# Tuning a minibinder against formate dehydrogenase

A surface that mixes greasy side chains with polar and positively charged ones poses a chemical problem: a partner must cover the former without depriving the latter of the hydrogen bonds that water supplies. The site considered here, on a formate dehydrogenase from Actinomycetota, was such a surface.

Target sequence: MPIETLIRMGQQIALNNGALPPDRAADRIAKHLNAFWTRAMIAELQAFAGTDSGRLDPSLVAALRQLAAGG

Starting binder, 92 residues: SEIKRLLRELLRALKAADYDKIKKTVKKLKKANGGEDEEISWLVNILEKVFKIADAHGIANPFAPDAKPVDGFSGRSVANEAIVFIEDYLAQ

Computed backbone of the complex, before any changes:
Amino acid sequence: MPIETLIRMGQQIALNNGALPPDRAADRIAKHLNAFWTRAMIAELQAFAGTDSGRLDPSLVAALRQLAAGG
Amino acid sequence: SEIKRLLRELLRALKAADYDKIKKTVKKLKKANGGEDEEISWLVNILEKVFKIADAHGIANPFAPDAKPVDGFSGRSVANEAIVFIEDYLAQ
Repeated sequence: MPIETLIRMGQQIALNNGALPPDRAADRIAKHLNAFWTRAMIAELQAFAGTDSGRLDPSLVAALRQLAAGG
Repeated sequence: SEIKRLLRELLRALKAADYDKIKKTVKKLKKANGGEDEEISWLVNILEKVFKIADAHGIANPFAPDAKPVDGFSGRSVANEAIVFIEDYLAQ
């Protein structure tokens, strides 16, 4: 799947949780990614966030870091 | 193509939150794809997962504006993500 599509999909998930406090949003985003994204999709977006996190919503970045830490 | 036609139909159904149409179109899309396109297979799988969750919890329309999240998952959130995917797929 193209990385630009993964970015837009990830940003949509973050938008869907935009009314929550940042830590709650990150938890919800991480739970969604675990439930619906493949490991390959998550790994691709994690790699992008490691080099260019400024393009991503901070709650999405936090969720991706949470998933990388095992949870 | 039949895949693109079905994707346009699914896109309209998702935007309208038409659960019966979404289910019917996903069934047709799964059959037409036959596992050939892994991205389409992924789209089918995530939507079928929502159908399964809705069935298990007796939810009439998981995409409705008033649908309750189940186990912290929102059918509307999955639909919005699917819309992004389909629009990008059709634009390529």

All structures and effects on binding below were computed, not measured in a laboratory.

The binder approached with helices 3 and 4 and the loop between them. Helix 3 lay against the target's Met1, Met9, Phe36 and Met41, while helix 4 reached from Thr5 and Arg8 across to His32 and Trp37. Each variant was compared with the template, the best design up to that point.

## G72A+E81K

G72A+E81K was predicted to impair binding severely. In helix 4 of the binder, Glu81 had packed against the target's Met9, Ile13 and Trp37 and hydrogen-bonded to His32 and Trp37. The loop residue Gly72 had only grazed target Arg28 and Lys31. The variant gave no reliable pose, so its contacts could not be read.

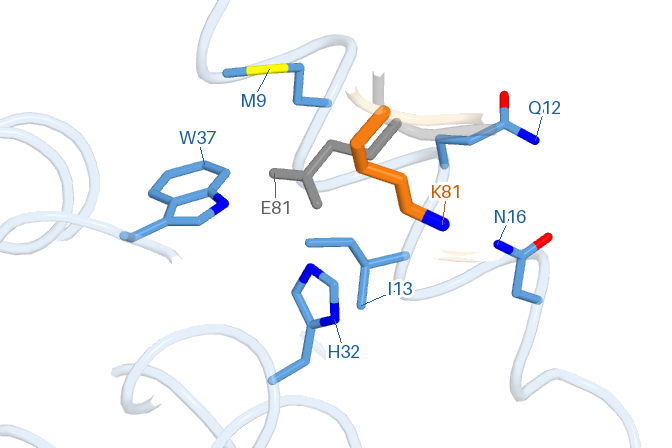
E81K near target Met9, His32 and Trp37, with the old side chain gray, the new one orange and target residues blue. Here and below, any dashes link polar atoms that lie close in one sampled model; the description keeps to bonds found in a majority of the models.

## G72W+E81K

Predicted binding was also far weaker for G72W+E81K, again without a trustworthy pose. Suspicion fell on the shared Lys81, which is long, positive and unable to accept hydrogen bonds, although neither variant isolated it.

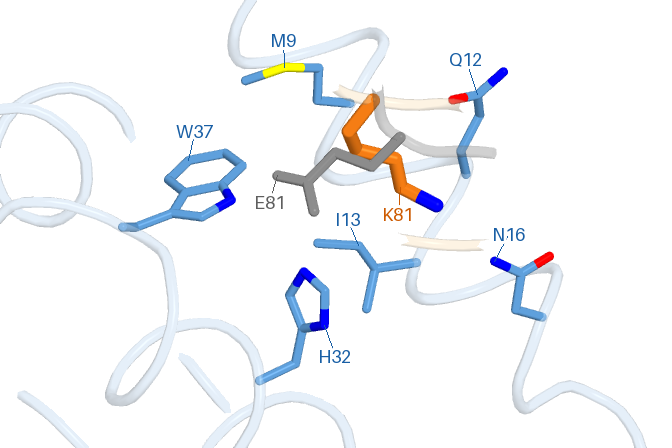
E81K beside target Ile13, His32 and Trp37.

## V84A

V84A was expected to be a weaker binder. Val84, in helix 4, had nestled against the target's Arg8, Met9 and Gln12, whereas alanine scarcely reached the first two. The lost packing apparently outweighed a new salt bridge from binder Glu87 to Arg8.

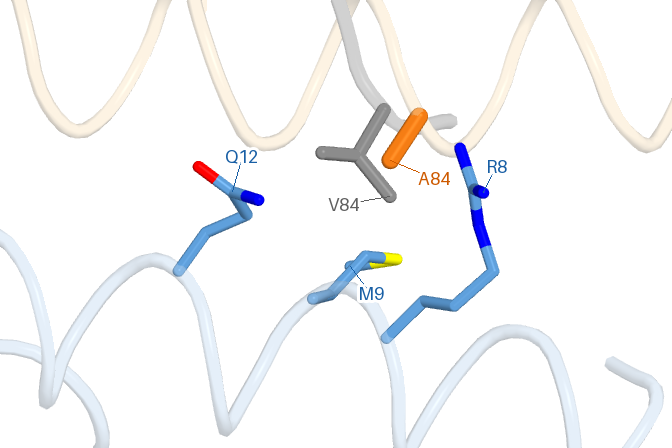
V84A facing target Arg8, Met9 and Gln12.

## V84I

V84I was predicted to boost binding and became the template. Isoleucine met the same target residues as valine, and its extra carbon probably filled the space better. The gain came even though binder Asn80 lost its hydrogen bond to target Asn16.

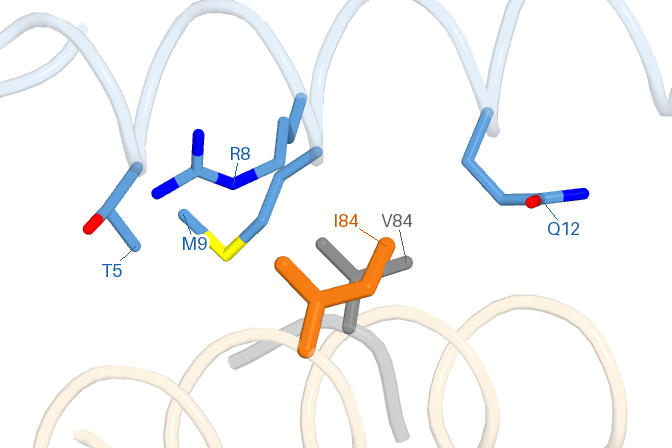
V84I among target Thr5, Arg8, Met9 and Gln12.

## V78E

V78E was predicted to diminish binding. Like valine, glutamate at this helix 4 position lay against target Phe36, and it added a hydrogen bond to His32. That bond may not have repaid the cost of drawing a carboxylate out of water beside an aromatic ring.

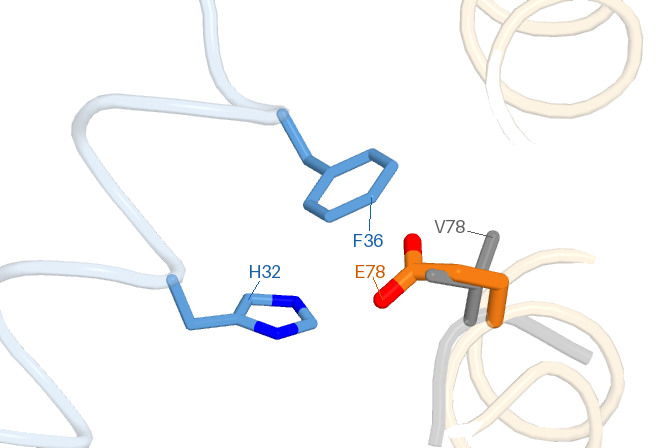
V78E beside target His32 and Phe36.

## E81L+D88Y

E81L+D88Y was expected to be a much weaker binder. Leu81 still touched the target's Met9 and Ile13 but could not hydrogen-bond to His32 or Trp37. Further along helix 4, Tyr88 rested on target Pro2 and Thr5, giving up aspartate's hydrogen bond to Thr5 and salt bridge with Arg8. Either mutation could have been responsible.

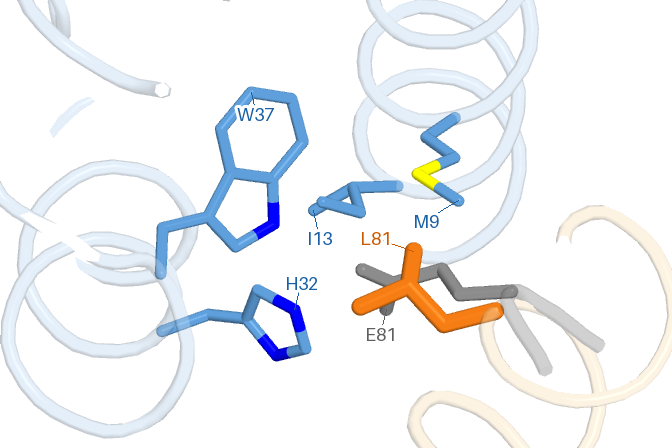
E81L near target Met9, Ile13, His32 and Trp37.

## S77G

S77G left predicted binding essentially unchanged, and the template was kept. Ser77, in helix 4, had hydrogen-bonded to target Asn16, which glycine merely brushed. The bond seemed to contribute little.

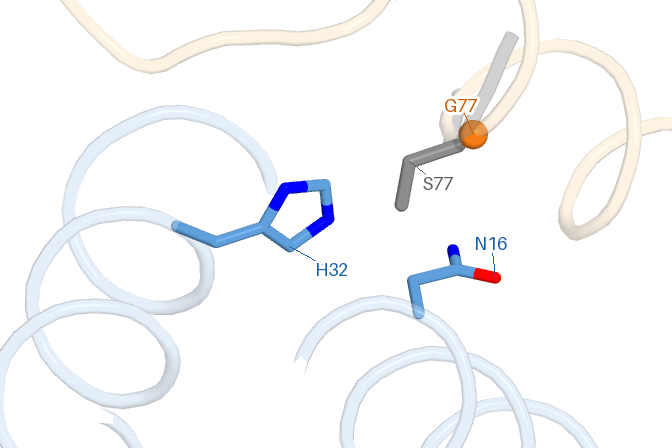
S77G near target Asn16 and His32.

## D88N

Predicted binding was weaker with D88N. Asparagine kept the contacts with target Thr5, but the salt bridge to Arg8 became a neutral hydrogen bond. The likely cost was giving up charge attraction without adding nonpolar packing in its place.

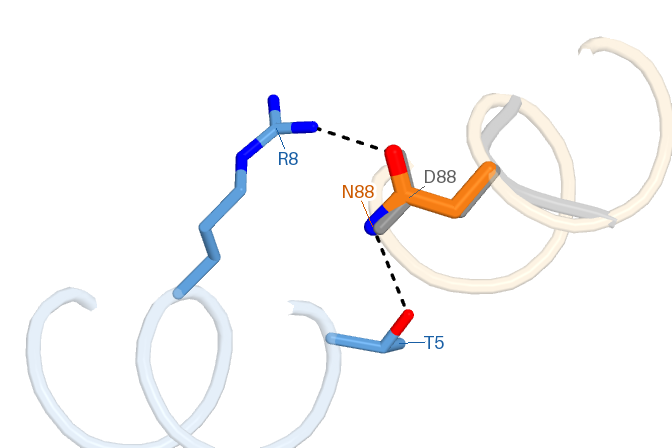
D88N beside target Thr5 and Arg8.

## G72I+E81R

G72I+E81R was predicted to diminish binding sharply. Arg81 hydrogen-bonded to target Gln12 instead of His32 and Trp37. Ile72 leaned on target Lys31, while the loop lost its backbone hydrogen bonds to Arg28 and Lys31. A long cation at position 81 had again accompanied a large loss, though the loop may have contributed.

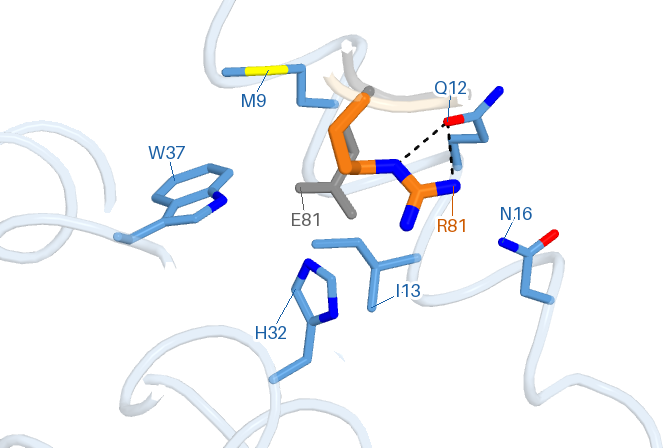
E81R near target Gln12, His32 and Trp37.

## S77A

S77A made no appreciable difference to predicted binding. Alanine only skimmed the target's Asn16 and His32, further suggesting that the serine hydroxyl was dispensable.

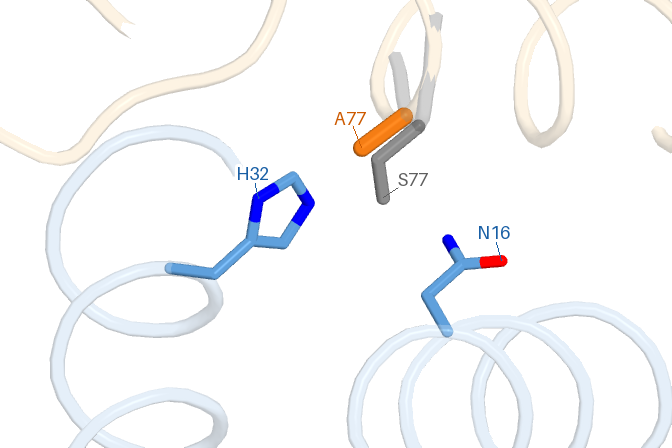
S77A near target Asn16 and His32.

## I46Y

I46Y was predicted to impair binding greatly. Tyrosine, like isoleucine, sat against target Phe36 from helix 3, but binder Phe73 lost contact with target Lys31 and Ala35. The larger ring may have crowded the nonpolar cluster around Phe36.

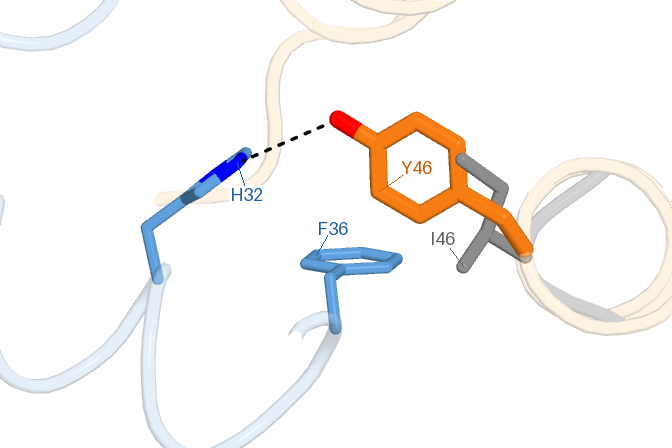
I46Y beside target His32 and Phe36.

## N80D+E81D

N80D+E81D was expected to be a stronger binder and replaced the template. Asp80 stayed against target Gln12 and restored the hydrogen bond to Asn16. Asp81 kept glutamate's bonds to His32 and Trp37 with a shorter side chain, packing only against Met9. Better hydrogen bonding or a more compact fit could explain the gain, but neither mutation was tried alone.

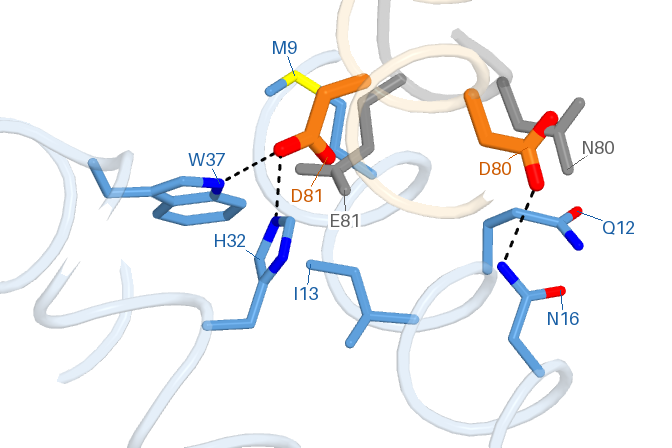
N80D+E81D facing target Gln12, Asn16, His32 and Trp37.

## I53E+G72L

With I53E+G72L, predicted binding stayed level. Ile53, in helix 3, had hardly reached target Phe36, and glutamate made no lasting contact. Leu72 settled against target Lys31 as binder Asp71 and Phe73 let go of it, perhaps an even exchange.

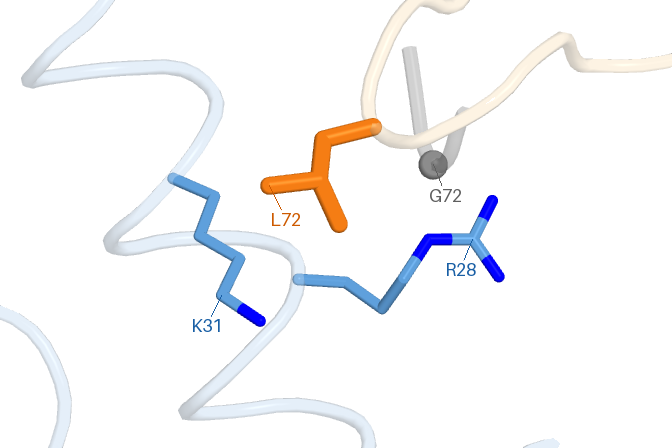
G72L near target Arg28 and Lys31.

## I53V+G72A

I53V+G72A was likewise expected to bind about as well as the template. Val53 had no stable target contact, and Ala72 took over at Lys31 as leucine had. This tolerance of alanine pointed further toward Lys81 as the problem in G72A+E81K.

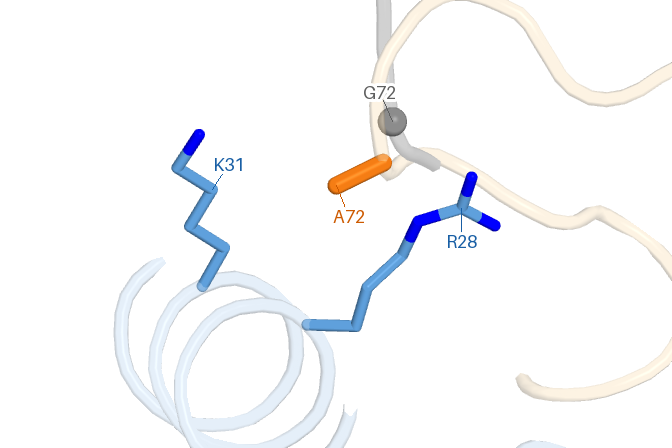
G72A near target Arg28 and Lys31.

## P69E

P69E was predicted to have little effect on binding. The loop proline had grazed target Arg28, and glutamate formed a salt bridge with it. Ion pairs at an exposed edge compete with water, which may explain the lack of benefit.

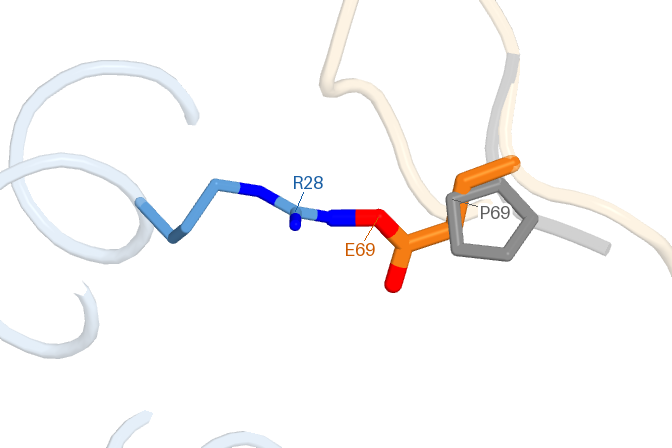
P69E beside target Arg28.

## G72A+I84K

Predicted binding was weaker for G72A+I84K. Ala72 again rested on target Lys31. Lys84 retained isoleucine's packing partners but brought a positive charge close to target Arg8. Since Ala72 had been tolerated alongside I53V, repulsion was the likelier cause.

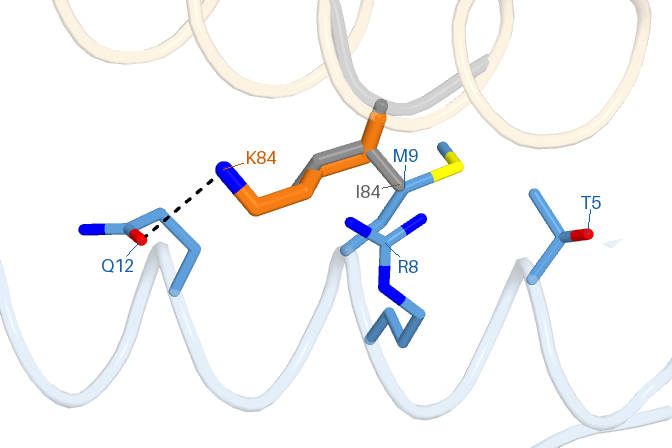
I84K among target Arg8, Met9 and Gln12.

## D71R+F73Q

D71R+F73Q left predicted binding much as it was. Arg71 lacked the backbone hydrogen bond to target Lys31, and Gln73 touched Phe36 but no longer Lys31 or Ala35. These loop contacts appeared to carry little weight.

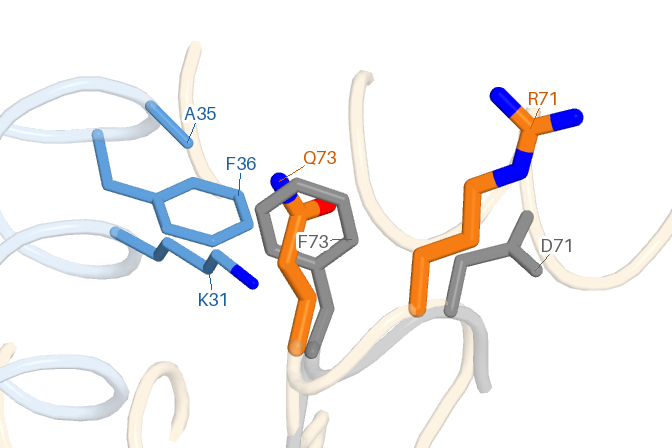
D71R+F73Q near target Lys31, Ala35 and Phe36.

## E39D

E39D was expected to be neither a stronger nor a weaker binder. The shorter acid in helix 3 still lay against target Met1 but lost the hydrogen bond to its backbone, probably a minor interaction at a mobile chain end.

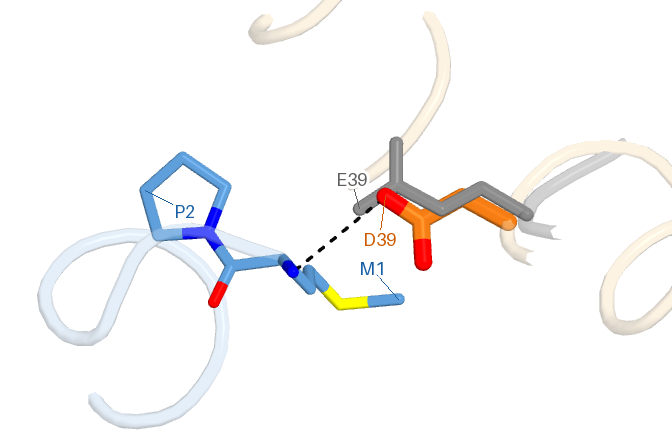
E39D beside target Met1 and Pro2.

## D81S+D88L

Predicted binding held steady with D81S+D88L, so the template stood. Ser81 touched target Met9 without bonding to His32 or Trp37. Leu88 replaced aspartate's polar interactions with packing against Thr5 and Arg8. That packing may have compensated, but the contacts did not fully explain why losing both acids cost so little.

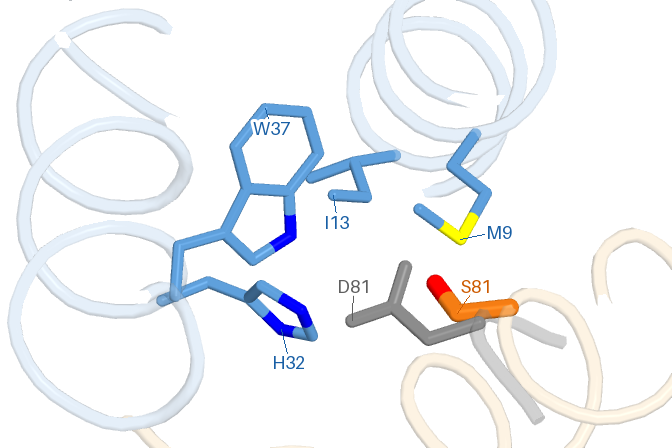
D81S near target Met9, Ile13, His32 and Trp37.

## The resulting design

The best design carried N80D+E81D+V84I, all in helix 4. Its interface was modelled with confidence, and its predicted binding was far stronger than that of the starting binder.

Final sequence: SEIKRLLRELLRALKAADYDKIKKTVKKLKKANGGEDEEISWLVNILEKVFKIADAHGIANPFAPDAKPVDGFSGRSVADDAIIFIEDYLAQ

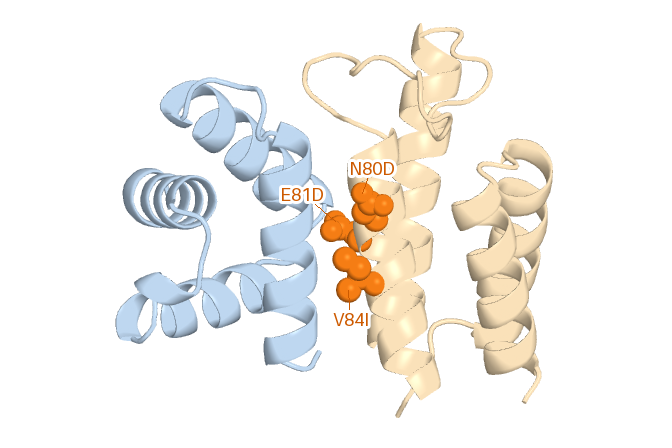
The final complex, with the target pale blue, the binder pale orange and the mutated side chains as orange spheres.

## What the target wants from a binder

The predictions favored a closely fitted nonpolar core. Around target Phe36, that meant keeping binder Ile46 and Val78, avoiding tyrosine at the former and glutamate at the latter. Binder Trp42 covered target Met1, Met9 and Met41, though it was never varied. At position 84, facing target Arg8, Met9 and Gln12, isoleucine was preferred to valine, while alanine seemed too small and lysine wrongly charged.

Beside this core, the predictions favored aspartates at binder positions 80 and 81, bonding to target Asn16, His32 and Trp37. Position 81 appeared to suit a short polar residue: serine was tolerated, whereas lysine, arginine and leucine occurred only in much poorer double mutants. At position 88, aspartate paired with target Arg8 was preferred to asparagine, although leucine was accepted alongside Ser81. The binder's edge positions 39, 53, 69, 71 to 73 and 77 accepted substitutions, but none of these improved predicted binding.